Side-chain edits in a minibinder for a DUF4404 family protein

The site on this DUF4404 family protein from Nevskiaceae posed a problem of mixed chemistry. Its largely helical surface set nonpolar side chains among charged and polar ones, which give up favorable contacts with water when covered. The binder had 92 residues. All structures and binding effects described here were computed, and none were measured.

Target sequence: MDRQRLHQDLTELRQELEGLPTDAEARQRLLALIRRIETRLDVPSAAESRESLVGGIDEAIAEFEVEHPRAALLLQRIVHTLSSMGI

Starting binder, the initial lead: SNNYTPAEIAYLKKYYQKKAEELSKILEKIIKETEKLGATEQDRLQIQLAKLFLEYLREAAEDDDINDAERRNKNLENLLKKMIARVERKKQ

Co-folded model of the target and the binder:
């Protein structure tokens, strides 16, 4: 259930990404962040620490919370789900 | 890591529970002022995000997860500052 919910939130986040200008650096940062989350989820011995990934998610939430609050909401749900899974 | 003593955890639990109540009152004021000035969809989504931060702060404090509580508290405080600034700009 947590993995299925997480994949759904990531799918919705990718949809929000499609609404950003294709040449925006914010779009590329969000895409890179999504890939980092997916790597941590799919690779048990991922090199990136949980603290580093959570920090990156928190930075993205702060970046998007004013102009793209739906993306910030999805990121906040994602970091919460990751915490509950101990990932 | 979570290297707090039991006494420190008990103190910080109460600290973050009190912070949650203080920030809840601030959020209530922001919601009322935002609605009075005419809430946009963006305003409503930011309010929803602030409510989610508050919910997770309360959960973290309940669970004695001090590091998560600190993170949720920082997120909520930063967002509330931005929302207050937005409300004040609308008044001018």
């Amino acid at each position: 259930m947590d993995r299925q919910r997480l994949h759904q939130d990531l799918t919705e986040l990718r949809q929000e990404l499609e609404g950003l200008p294709t040449d925006a650096e914010a779009r590329q940062r969000l895409l890179a962040l999504i890939r980092r989350i997916e790597t941590r989820l799919d690779v048990p011995s991922a090199a990136e620490s949980r603290e580093s990934l959570v920090g990156g998610i928190d930075e993205a939430i702060a970046e998007f919370e004013v102009e793209h609050p739906r993306a910030a909401l999805l990121l906040q749900r994602i970091v919460h789900t990751l915490s509950s899974m101990g990932i | 890591s979570n290297n707090y003593t039991p006494a420190e955890i008990a103190y910080l639990k109460k600290y973050y529970q009190k912070k949650a109540e203080e920030l809840s009152k601030i959020l209530e004021k922001i919601i009322k002022e935002t609605e009075k000035l005419g809430a946009t969809e963006q305003d409503r989504l930011q309010i929803q995000l602030a409510k989610l931060f508050l919910e997770y702060l309360r959960e973290a404090a309940e669970d004695d997860d001090i590091n998560d509580a600190e993170r949720r508290n920082k997120n909520l405080e930063n967002l509330l500052k931005k929302m207050i600034a937005r409300v004040e700009r609308k008044k001018q």

In round 1, L45M/L52F/L79Q sharply lowered predicted binding. The binder's leucines had rested against target P69, Q76 and E65, respectively. The variant could not be placed reliably on the target, so the loss could not be traced to a particular edit.

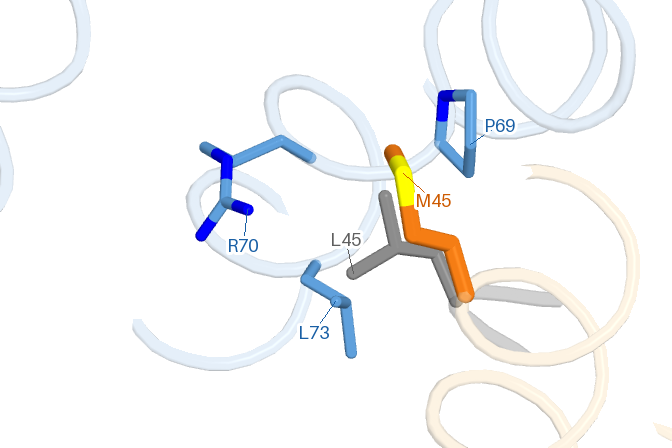
L45M overlaid on the earlier pose near target P69, R70 and L73, with the old side chain gray, the new one orange and target residues blue. Each close-up shows one of several predicted models, with close polar atoms joined by dashes; a bond that most other predictions lack is treated as absent in the text.

With L52Y/E59M/R72K in round 2, the current lead was expected to remain the better binder. Binder Y52 reached target L73 as well as Q76, but M59 could not reproduce the glutamate's hydrogen bond to target H80, a plausible cost. Binder position 72 made only glancing contact before and after.

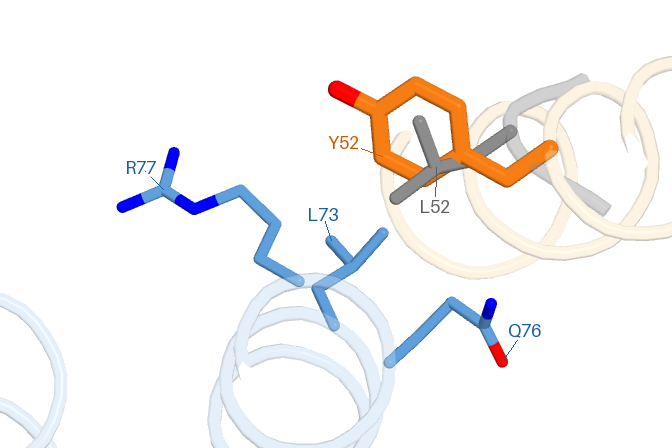
L52Y beside target L73, Q76 and R77.

When the binder took on E59R/L79M in round 3, the modelled result was a large loss of binding. No dependable complex emerged. Arginine reversed the charge facing target H80 and may have been a poor partner for it, although methionine also replaced the leucine against target E65.

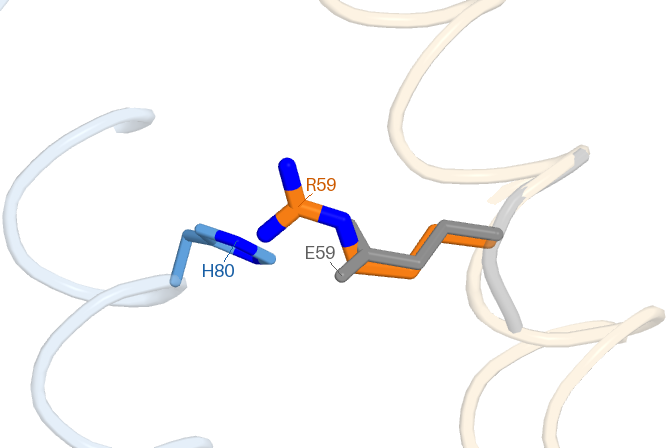
E59R overlaid on the earlier pose near target H80.

According to the prediction, Y56R/K82R in round 4 made the binder much worse at holding the target. Binder Y56 had lain against target Q76 and H80, while K82 formed a salt bridge with target E65 and a hydrogen bond to the backbone of A62. The variant's placement was uncertain, but the edits removed an aromatic ring and changed the shape of a charged group.

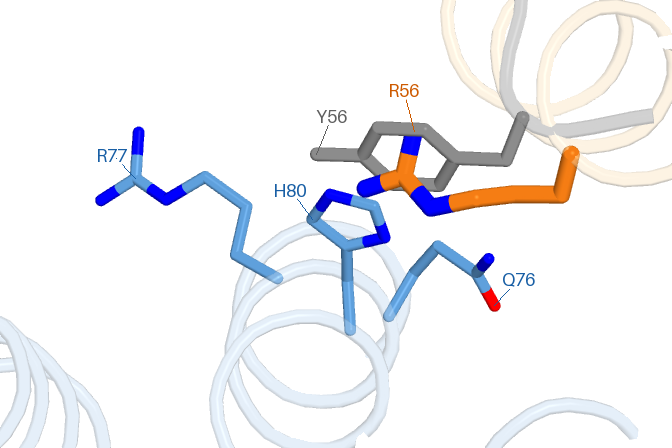
Y56R with target Q76, R77 and H80.

In round 5, the L49Y/K82F variant's predicted affinity sank far below that of the current lead. Binder L49 had nestled among target E65, A72, L73 and Q76, where tyrosine may have been too bulky, and phenylalanine could not supply the charge of K82. Without a trustworthy complex, both explanations remained inferences.

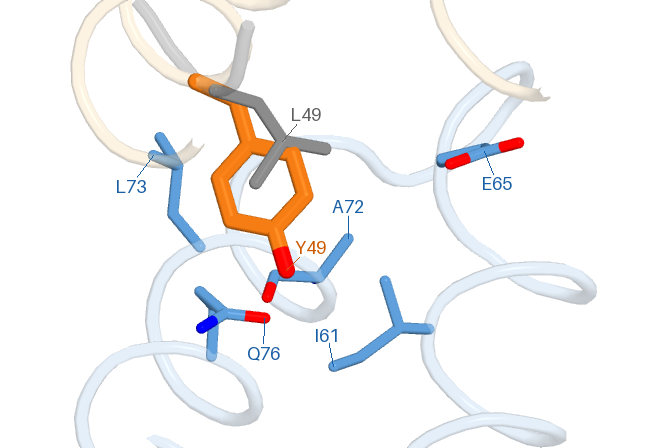
L49Y overlaid on the earlier pose among target I61, E65, A72, L73 and Q76.

In round 6, L45F/Q46E/K82L steeply reduced computed binding. Binder L45 and Q46 had both touched target P69, with Q46 also hydrogen bonding to the backbone of E65. The new arrangement was unresolved, but adding an acid and removing a lysine near target E65 may have been electrostatically unfavorable.

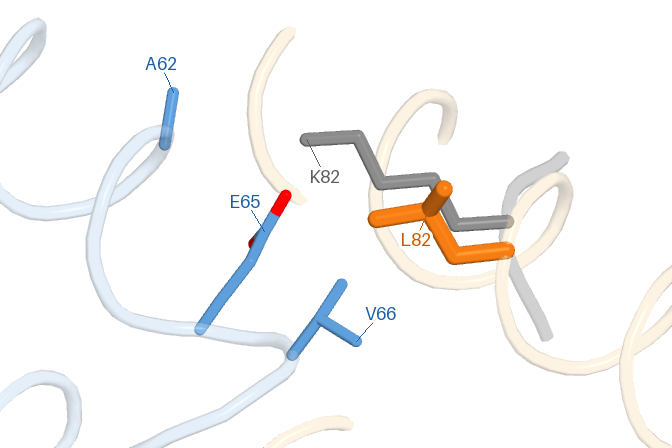
K82L near target A62, E65 and V66.

Given Y4F/Q46L in round 7, the binder was predicted to fall short of the current lead. Binder position 4, in a loop, had no lasting target contact in either form. L46 still met target P69 but lost the hydrogen bond to the backbone of E65, apparently with nothing to compensate.

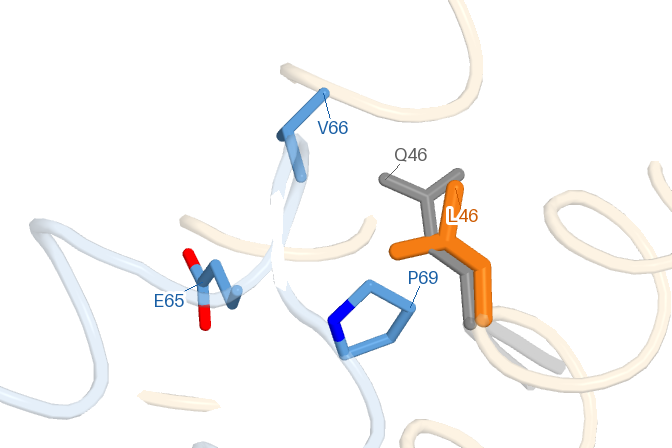
Q46L beside target E65, V66 and P69.

Adopting Q48M/R71K in round 8 brought a large predicted loss of binding. Binder M48 touched target L73 as glutamine had. K71, on helix 3, kept the salt bridge to target D58 but lost arginine's packing against V54 and D58. That packing may have mattered, although so modest a change did not fully explain the drop.

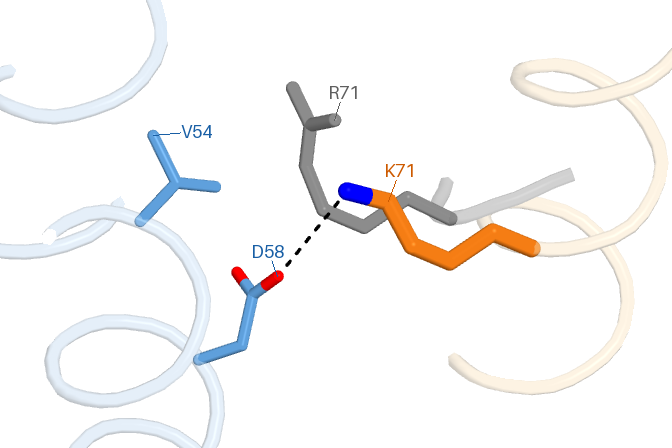
R71K with target V54 and D58.

By the prediction, Y56L/R71A/L79Y in round 9 left the binder far less able to hold the target. Binder L56 still met target Q76 and H80, but A71 was too short to reach V54 or D58. Binder Y79 gained a hydrogen bond to the backbone of target E65, while Q46 lost its own and K82 stopped packing against that residue. The missing salt bridge at binder position 71 was a likely contributor.

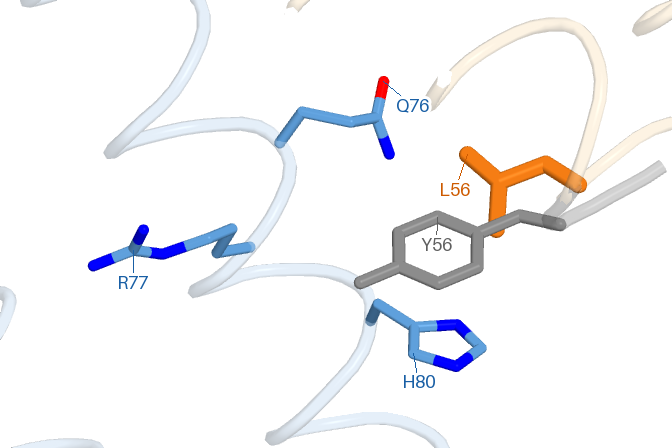
Y56L near target Q76, R77 and H80.

The affinity of Y56L/E59S in round 10 was computed to lie well below that of the current lead. Both binder positions had contacted target H80, and both received smaller side chains. This may have left the histidine poorly supported, though the modelled complex was too uncertain to tell.

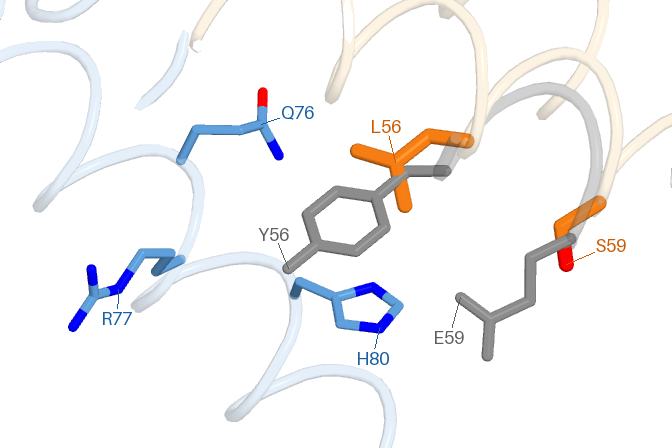
Y56L and E59S with target Q76, R77 and H80.

In round 11, Q46L/F53K greatly raised predicted binding, and the variant became the current lead. Binder F53 had lain against target I61 and Q76, whereas K53 formed a salt bridge with E65 and a hydrogen bond to Q76. Binder L46 again touched only target P69, E59 gained packing against H80, and K82 lost its packing against E65. Because Q46L had accompanied a loss in round 7, lysine was the likelier source of the gain. Its charged tip apparently suited these polar neighbors better than a phenyl ring did.

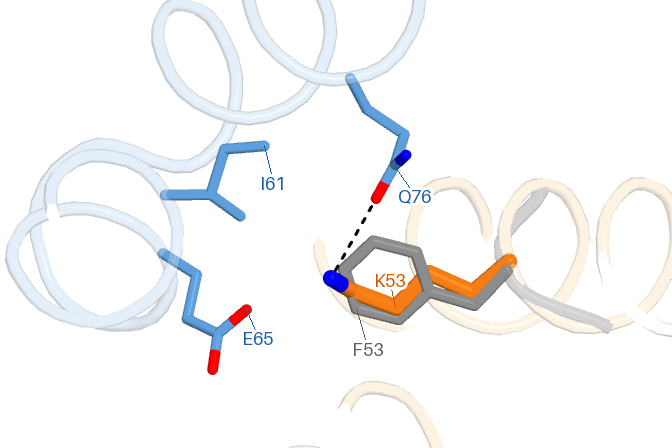
F53K among target I61, E65 and Q76.

With R71H/L79K in round 12, the current lead was expected to stay much the stronger binder. No reliable placement was found. Histidine, shorter than arginine and mostly neutral, probably could not maintain the link to target D58 and V54. The effect of lysine near target E65 could not be separated out.

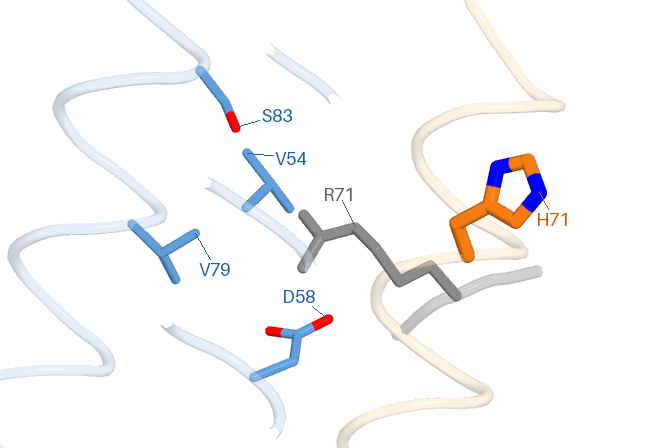
R71H overlaid on the earlier pose near target V54, D58, V79 and S83.

When the binder acquired Q42M/L52S/Y56L in round 13, the computed result was a severe loss of binding. Binder M42 kept contact with target P69 but gave up hydrogen bonds to the backbone of loop residues V66 and E67. Binder S52 only grazed target Q76, and L56 and K53 lost their contacts with it. Binder R71 also left target V54, and a new salt bridge from R72 to target D58 evidently did not offset these losses.

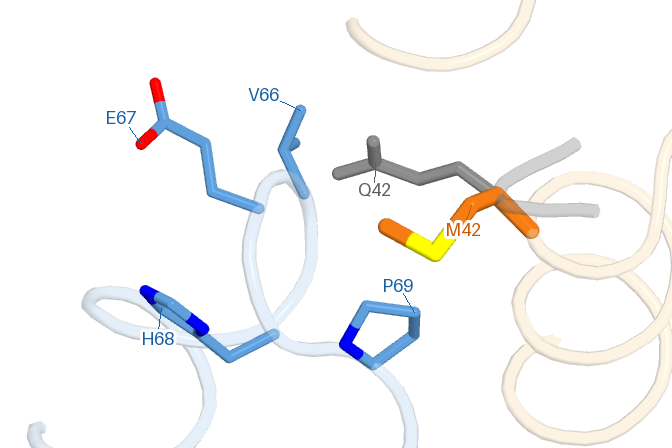
Q42M beside target V66, E67, H68 and P69.

According to the prediction, L52F/R72K in round 14 weakened the binder's hold on the target. Binder F52 lay against target L73 instead of Q76, position 72 stayed peripheral, and E59 lost its packing against target H80. As round 2 had the same lysine edit, neither round isolated the effect of a ring at binder position 52.

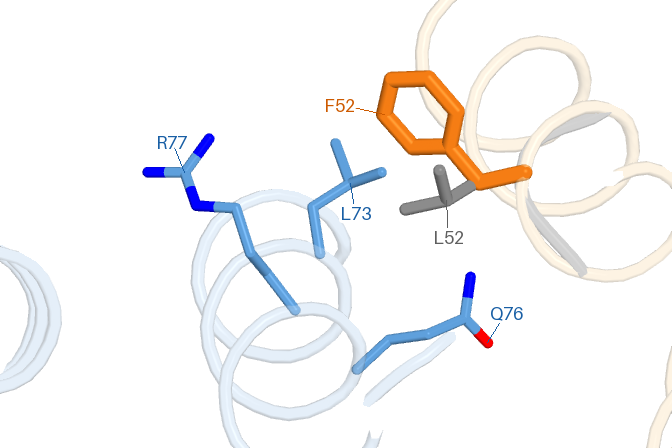
L52F with target L73, Q76 and R77.

In round 15, the L45G/L46I/L79H variant's predicted affinity rose above that of the current lead, which it replaced. Binder G45 gave up most of leucine's contact with target P69 and R70, while I46 covered V66 as well as P69, and H79 added a hydrogen bond to E65. Elsewhere, binder L52 reached target L73, D68 hydrogen bonded to target S83, and K82 regained its packing against E65. Binder E41 lost its salt bridge to target R70, and Q42 moved off P69. Less bulk at position 45 may have let helix 2 settle differently, but no edit was isolated.

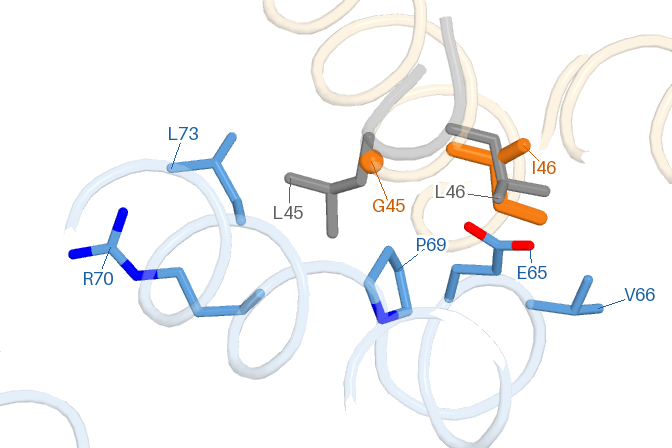
L46I and L45G near target E65, V66, P69, R70 and L73.

In round 16, L52I/K82L markedly lowered modelled binding. Binder L52 had spanned target L73, Q76 and R77, and K82 had engaged A62, E65 and V66. The variant had no credible bound arrangement, like every earlier one lacking K82. This suggested a need for that lysine, although it was never changed alone.

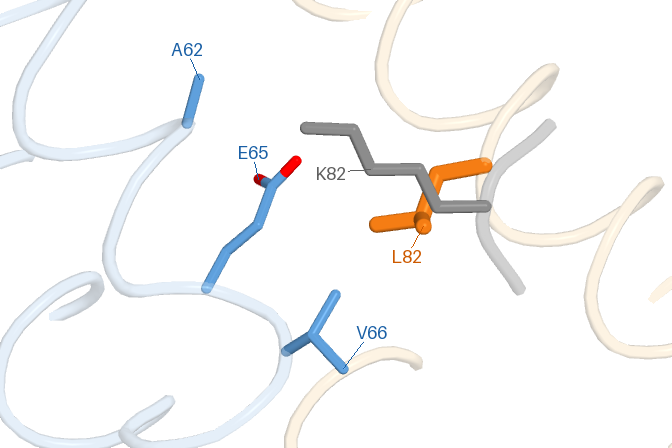
K82L beside target A62, E65 and V66.

With A20S/H79L in round 17, the current lead was expected to be roughly matched, and it was retained. Binder position 20, on helix 1, made no persistent target contact. L79 still rested against target E65, but the hydrogen bonds from binder H79 to E65 and from D68 to target S83 disappeared. They therefore seemed dispensable, pointing to positions 45 and 46 as the likelier source of the gain in round 15.

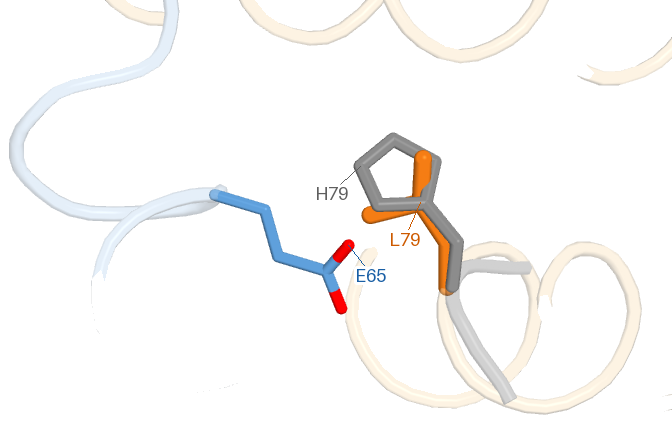
H79L next to target E65.

The best design overall came from round 15 and carried L45G/Q46I/F53K/L79H relative to the start. It was predicted to bind far better than the starting binder, with a confidently modelled interface.

Final sequence: SNNYTPAEIAYLKKYYQKKAEELSKILEKIIKETEKLGATEQDRGIIQLAKLKLEYLREAAEDDDINDAERRNKNLENHLKKMIARVERKKQ

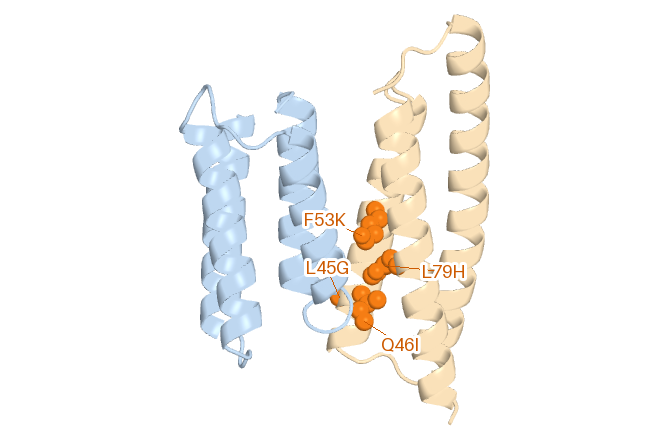
The final complex, with the target pale blue, the binder pale orange and side chains differing from the start as orange spheres.

The predictions favored positive charge facing the target's acids: binder K53 and K82 at E65, and R71 at D58, supported by a hydrogen bond from N75. Along binder helix 2, they favored Q42 at the target's loop backbone, I46 paired with G45 near target V66 and P69, and leucines at 49 and 52 against target L73 and Q76. Aromatic Y56 and acidic E59 suited target H80, while binder position 79 accepted histidine or leucine.

The predictions disfavored variants that replaced binder R71 or K82, even with another basic residue, altered L49 or L52, or removed Y56 or E59. Because edits always came in combination, these preferences remained inferences about individual positions.